# Fitting a nanobody to a protein from Aquihabitans daechungensis

A tryptophan on a helix is the landmark of this site, which also takes in neighbouring strands and loops. The target is an unannotated protein from Aquihabitans daechungensis, or possibly one domain of it.

Target sequence: MLPKPVQQPPEVWLGGIADSELRRVGRLADGWLPSFVTPDDAAQGWQTVTRIAEEHNREIDPEHFGVLLPYTTGPMSPHLLAGLRARRPDLDDVSILVPSGWDALRTSIEHFISKGASKFVIVPFTEPQSLQEWNDHLGSAAEYLMSLQN

Starting nanobody: QVQLVESGGGLVQAGGSLRLSCAASGSTISIFGMGWYRQAPGKERELVAAITPSGRGLYADSVKGRFTISRDNAKNTVYLQMNSLKPEDTAVYYCNFAFPGGLGSRLLGGDYWGKGTPVTVSS

Folding the sequences together gives this model.
Amino acid sequence: MLPKPVQQPPEVWLGGIADSELRRVGRLADGWLPSFVTPDDAAQGWQTVTRIAEEHNREIDPEHFGVLLPYTTGPMSPHLLAGLRARRPDLDDVSILVPSGWDALRTSIEHFISKGASKFVIVPFTEPQSLQEWNDHLGSAAEYLMSLQN
Amino acid sequence: QVQLVESGGGLVQAGGSLRLSCAASGSTISIFGMGWYRQAPGKERELVAAITPSGRGLYADSVKGRFTISRDNAKNTVYLQMNSLKPEDTAVYYCNFAFPGGLGSRLLGGDYWGKGTPVTVSS
Repeated sequence: MLPKPVQQPPEVWLGGIADSELRRVGRLADGWLPSFVTPDDAAQGWQTVTRIAEEHNREIDPEHFGVLLPYTTGPMSPHLLAGLRARRPDLDDVSILVPSGWDALRTSIEHFISKGASKFVIVPFTEPQSLQEWNDHLGSAAEYLMSLQN
Repeated sequence: QVQLVESGGGLVQAGGSLRLSCAASGSTISIFGMGWYRQAPGKERELVAAITPSGRGLYADSVKGRFTISRDNAKNTVYLQMNSLKPEDTAVYYCNFAFPGGLGSRLLGGDYWGKGTPVTVSS
């Protein structure tokens, strides 16, 4: 019987893939939920996380390999682009970190799944004009995401 | 682990004011939309205010002009200033991330709904 890691909430650094953050996840967390990563970044980071966990006599449930995935439905603002460039100065084109539109979001999720990710937190970067628009968008996104689970 | 802790509720007479706080730990809140919800006895939880990632507040018609949502990213805290309170504002108030429902809404350490902070407005 595997240990029951579900009794401890995971510690997940949402800000990136820095080596110090991966080591902390491996030492202490029950799951990993990176943000602003490519599927290759996620795969490489997960390998590091699991190696560090093994070095500390721990096993992290593979079902706790998640991705926090921002998306937009419109053009990316200069402010968003600047923030992405600051986070990932190593990438030539930071727009790959934020899928634009439902088809791009689905393709990105499928790529992450192919690399072993199993859980997703989907974060809208769109700026609504009203609370009703906000709620309507969240509801539409939830229905779309539920349809992907089939 | 991500935790959201609400505070600042209490008993207040109609026309009074309260300021609610939502302290977050285990995750920065700066890139997310955040919302304040309330649930009166026997009713469904309803979203009454939201703040966008850029800091813009959005409000339900029932509280517009009376409530103000704000965020202090340095303190990782969201606030709800409630003025001109009415008896129908009586509820337990909760904060949460404004995520779409679906695959990932529970992955950030389970349900993020805290105990809430009760607000009672007497006439």

Numbering runs sequentially along each chain, without antibody conventions. No experiment stands behind these structures or binding outcomes; all are computed predictions. Each mutant is made from, and compared with, the best design so far, called the parent.

## A50L, G104A, L107R and L108F

Do these changes improve, impair or maintain binding? They likely maintain it, so the parent stays.

The pose shifts. In the binder's CDR3, R107 hydrogen-bonds to the backbone of target S118 and F120, while F108 trades target V121 for a patch including I122 and L145. Binder A104 has no lasting contact. In CDR2, L50 rests against target W134, the landmark tryptophan, but binder T52 and L58 leave it, perhaps cancelling the gains.

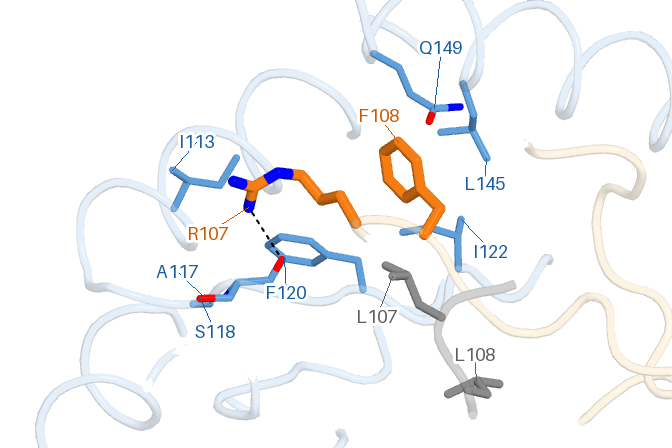
L108F and L107R near target S118, F120, I122 and L145, with old side chains gray, new ones orange and target residues blue. Throughout, dashed lines are the polar contacts of just the one model drawn; only those that persist from model to model count as bonds in the text.

## T52N, R56K and L103R

How would these changes alter engagement with the target? They are predicted to weaken it greatly and are dropped.

In the parent's CDR2, T52 and R56 hydrogen-bond to target E127 and the P128 backbone; in CDR3, L103 lies against target Q149. Asparagine and lysine stay polar but alter reach and geometry, which may matter here. With no reliable pose for the mutant, the cause stays open.

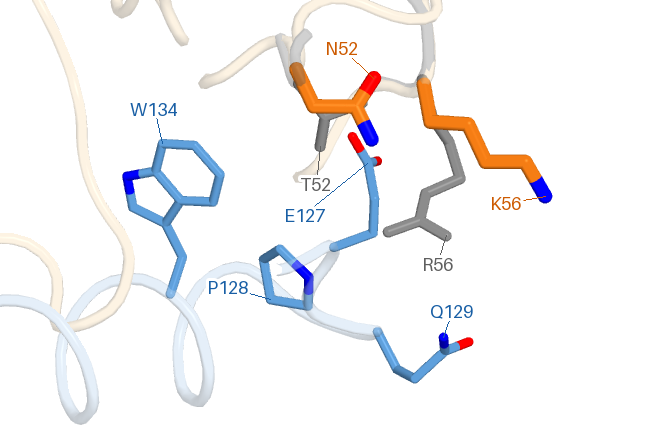
T52N and R56K laid onto the parent's pose, near target E127, P128 and W134.

## S27D, T52P and P100L

A colleague expects this mutant to bind more poorly than its parent; do you agree? The prediction does, and the parent stays.

Binder P100, in CDR3, sits in a hydrophobic patch of target P124, L138, A141, A142 and L145. Leucine only grazes it in the shifted pose. Binder P52 lacks the hydroxyl that bonded to target E127, and binder R56 loses its bond too. Either region could explain the decline; binder position 27 stays clear of the target.

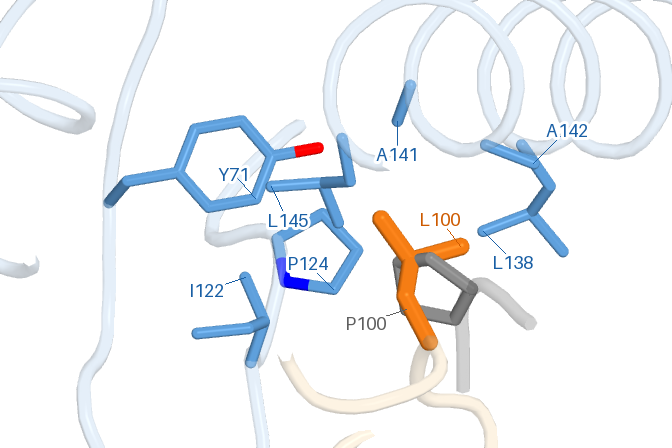
P100L beside target P124, L138, A141, A142 and L145.

## Y59R, P100G, G104F and S105N

Is binding enhanced by these changes? No, it is predicted to diminish, and none is kept.

Binder G100 has no side chain to fill the hydrophobic patch. Binder F104 finds target F36 and L68, but the pose moves and binder F32 loses target L68 and V123, so the new packing seems to come at a price. Binder positions 59 and 105 contribute little before or after.

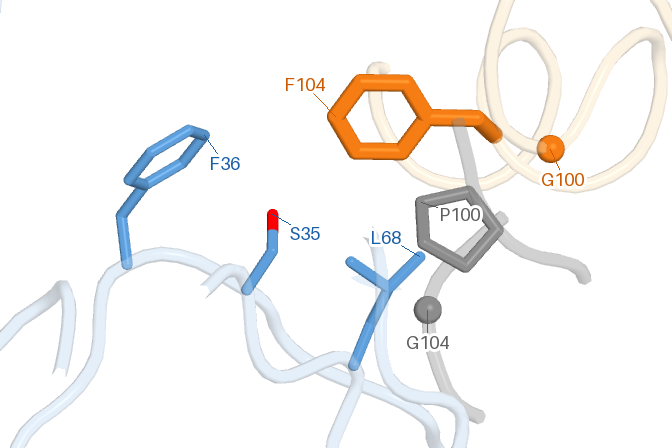
P100G and G104F, with target S35, F36 and L68.

## F32Y, L58S, Y59L and P100V

Would this mutant be preferred for engaging the target? No, the parent is predicted to bind far better and remains.

No dependable pose emerges. In the parent, F32 of CDR1 meets target L68 and V123, and L58 of CDR2 covers target L131 and W134, while binder Y59 is marginal. Adding hydroxyls at two greasy contacts while also replacing P100 plausibly disturbs too much at once.

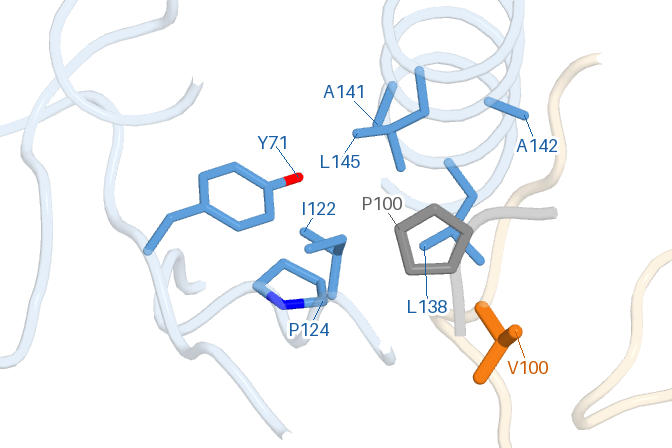
P100V laid onto the parent's pose, near target P124, L138 and L145.

## P53V, F99L and L108F

Is binding improved, impaired or maintained here? It is likely much impaired, so these changes are discarded.

The mutant cannot be placed confidently. Binder F99 had covered target V121 and V123, and leucine offers less surface. Replacing binder P53, which only brushes the target, may loosen CDR2. L108F appeared earlier in a mutant that held level, making the other two likelier suspects.

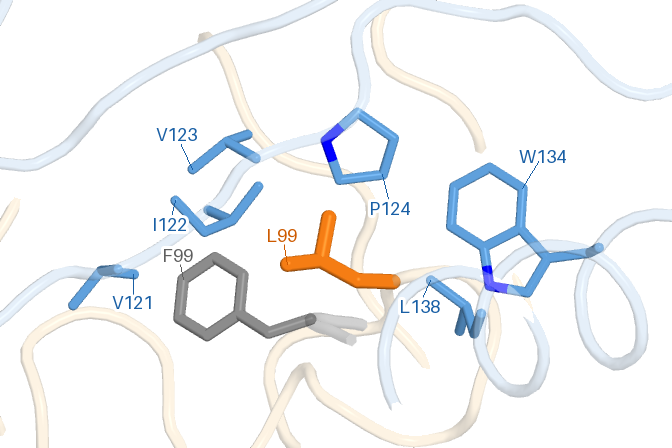
F99L laid onto the parent's pose, near target V121, V123 and W134.

## T28D, R106L and D111N

What do these changes do to engagement? They are predicted to strengthen it, and this mutant becomes the parent.

None of the three old binder residues held the target steadily. Now D28, in CDR1, forms a salt bridge with target R87, which binder S30 and I31 also reach. In CDR3, the L106 backbone hydrogen-bonds to target Q149, while N111 stays free. Charge pairing is an appealing explanation, though no change is tested alone.

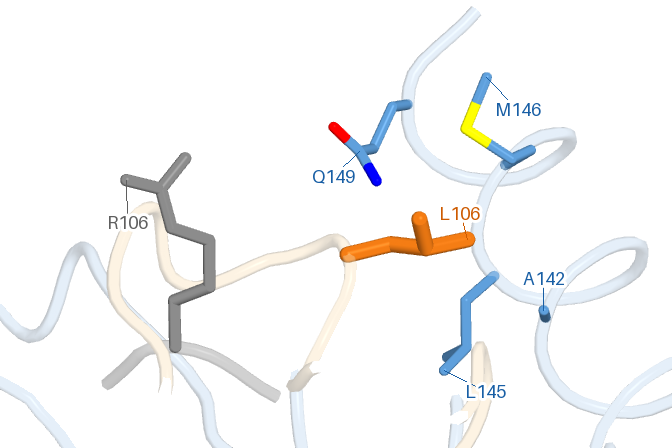
R106L near target A142, L145, M146 and Q149.

## Y59D, P100H and S105T

Your colleague suspects this mutant binds more poorly than its parent; is that so? Yes, by a large predicted margin, and it is set aside.

Binder H100, larger and more polar than proline, merely brushes target L138. Binder L108 also loses its backbone bond to target F120, while D59 and T105 hardly touch the target. Every replacement of P100 has accompanied a decline, suggesting that its compact ring suits this pose.

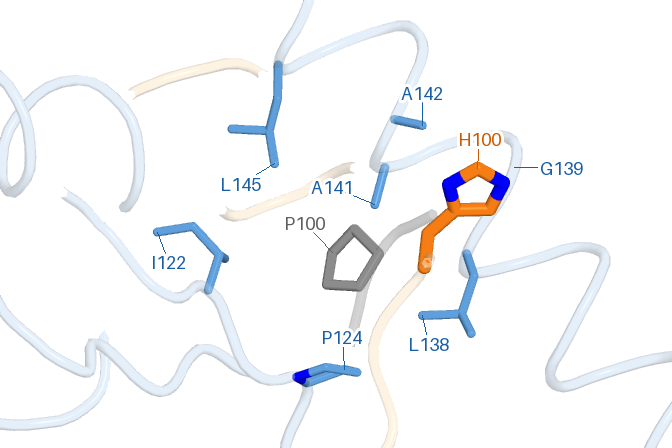
P100H beside target P124, L138, A141 and L145.

## S30T, L106V, L108I and Y112K

Do these changes enhance binding? No, predicted binding falls sharply, and the parent stands.

Binder T30 loses serine's hydrogen bond to target R87. In CDR3, V106 gives up the bond to target Q149, I108 leaves target W13, K119, F120 and V121, and K112 loses faint contacts. Branching next to the backbone, shared by threonine, valine and isoleucine, may restrict how these loops settle.

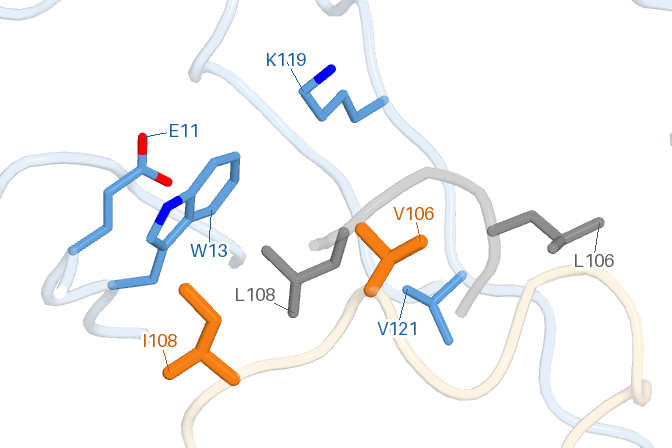
L108I and L106V, with target W13, K119 and V121.

## S30G, P53Y and L108I

Should this mutant be preferred over its parent? No; neither is predicted to bind better, so nothing is carried forward.

Binder G30 and I108 lose their contacts, Y53 keeps target F125 but not L80 or W134, and the salt bridge from binder D28 breaks. Binder Q1 and L107 pick up target P10 and V121, though the contacts do not fully explain the tie. It suggests that L108I alone did not cause the previous drop, and that the salt bridge is dispensable.

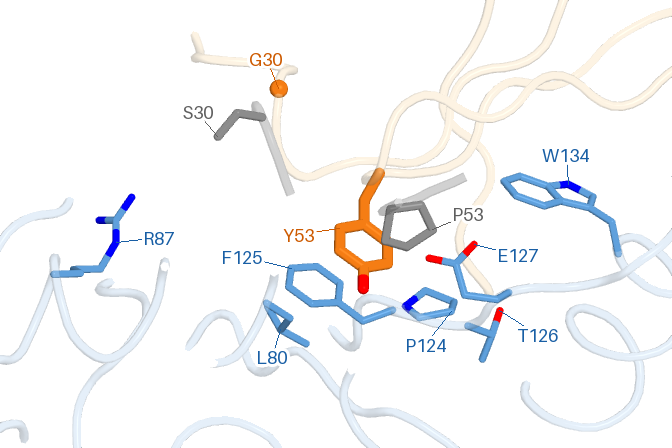
P53Y and S30G, with target L80, R87, F125 and W134.

## L58Y, F99Y, L108F and Y112F

Would you estimate improved, impaired or maintained binding? It is likely severely impaired, and the parent is retained.

No trustworthy pose is found. Binder L58 had fitted against target L131 and W134, where tyrosine may be too bulky, and binder Y99 brings a hydroxyl to a position facing target valines. The changes at binder 108 and 112, also near target V121, cannot be cleared of blame.

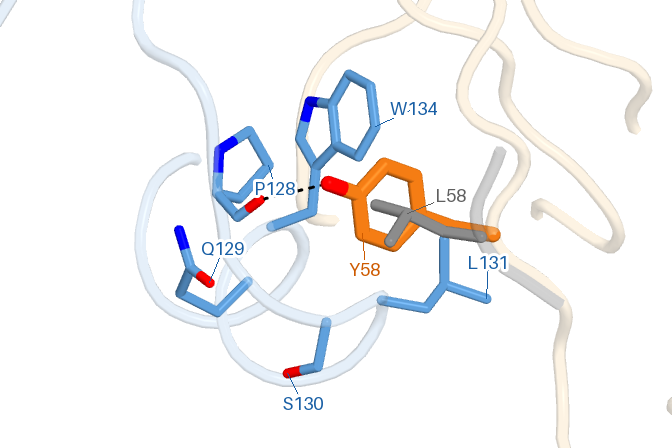
L58Y near target P128, S130, L131 and W134.

## S30D, I31P, I51T and Y59G

How does engagement respond to these changes? It is predicted to weaken, so they are left behind.

Binder D30 forms a salt bridge with target R87, but D28 loses its own. Binder I31 had nestled among target F36, L80, L84, R87 and F125; proline reaches only L68. Binder positions 51 and 59 remain peripheral, yet the pose shifts and binder T52 releases target E127. Moving a charge pair apparently cannot repay these losses.

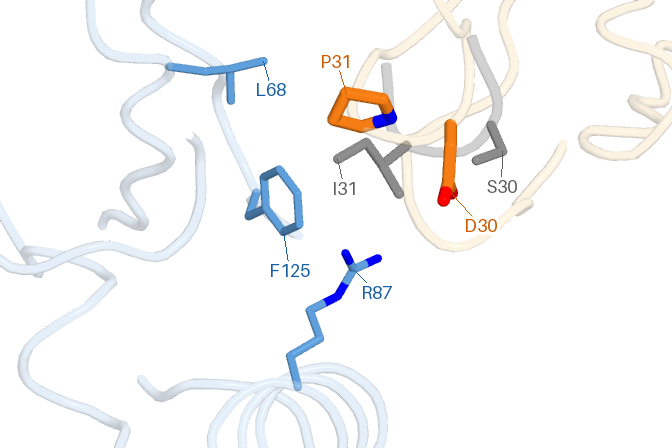
I31P and S30D, with target L68, R87 and F125.

## G33P, A98G, S105R and L107V

Your colleague thinks this mutant binds more poorly than its parent; does it? No, it is predicted to bind more strongly and becomes the parent.

In CDR1, P33 packs against target V123, F125 and W134, where glycine offered almost nothing. Binder G98 loosens its hold on W134, perhaps making room.

The pose shifts. Binder R105, replacing an idle serine, hydrogen-bonds to target S118, F120 and Q149. Binder V107 exchanges packing on target L145 for backbone bonds to F120 and I122, as in a β-sheet, a shape valine favors. Binder L108 now occupies the patch that P100 once held. The four changes share the credit.

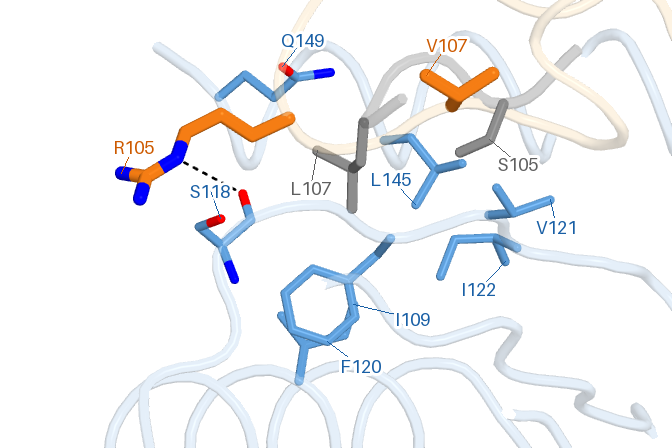
L107V and S105R, with target S118, F120, I122 and Q149.

## P33Q, F99M and G110V

Is binding enhanced in this mutant? No, it is predicted to diminish, and the parent stays.

Binder Q33 keeps target W134 but loses V123 and F125. Binder M99 retains only L138 of the target P124, W134 and L138 that phenylalanine covered, and binder V110 makes no lasting contact. Flexible chains probably fill this hydrophobic surface less well than rings.

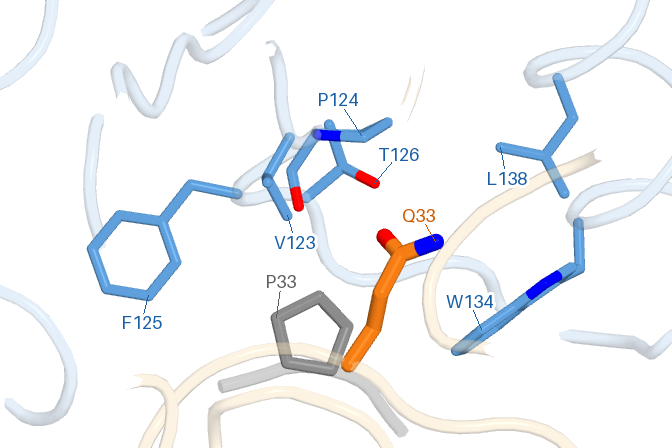
P33Q beside target V123, F125 and W134.

## S54N, L58V, L103Y and L108N

Would this mutant be the better choice for engaging the target? No, the parent is predicted to bind better and is kept.

Binder N54 keeps its bonds to target E127, V58 loses target P128, and Y103 gains extensive contacts around target F120 and L148. But polar binder N108 abandons the hydrophobic patch, and V107 loses its backbone bond to target F120. Those losses plausibly outweigh the gains.

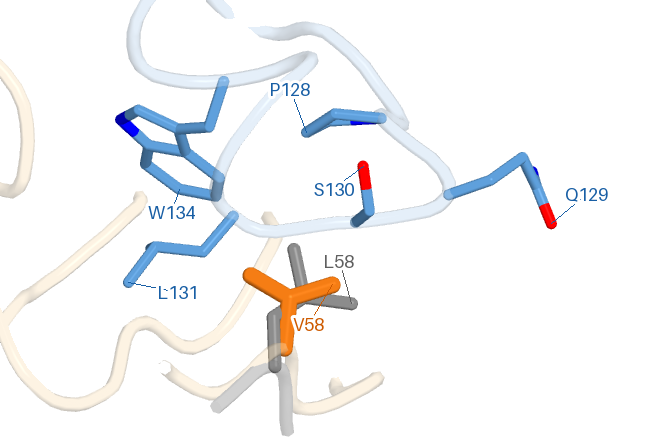
L58V beside target P128, S130, L131 and W134.

## What this target wants

The best design carries T28D, G33P, A98G, S105R, R106L, L107V and D111N. Its predicted binding is far better than the start's, with moderate confidence in the interface.

Final nanobody: QVQLVESGGGLVQAGGSLRLSCAASGSDISIFPMGWYRQAPGKERELVAAITPSGRGLYADSVKGRFTISRDNAKNTVYLQMNSLKPEDTAVYYCNFGFPGGLGRLVLGGNYWGKGTPVTVSS

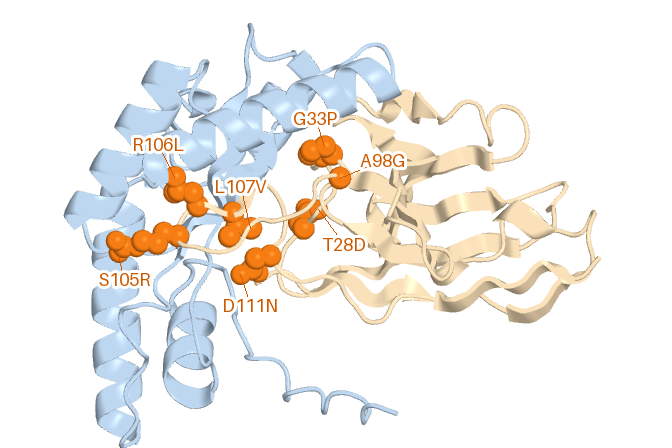
The final complex, with the target pale blue, the binder pale orange and side chains that differ from the start as orange spheres.

The predictions favor hydrophobic cover for target F36, V123, F125 and W134, supplied between them by binder I31, F32, P33, L58 and F99. They favor polar partners for the target's E127 loop in binder T52, S54 and R56. An acid at binder 28 suits target R87 but appears optional.

In CDR3, they favor backbone pairing with target F120 and I122 through binder 105, 107 and 109, with leucine at 106 against target L145 and L148. The patch around target L138 and L145 wants a snug nonpolar occupant, first binder P100 and later L108.

Since changes always came in groups, the cautions are inferences: avoid leaving that patch empty or offering it a polar group, replacing binder F99, resizing L58, or giving up established packing for new contacts elsewhere.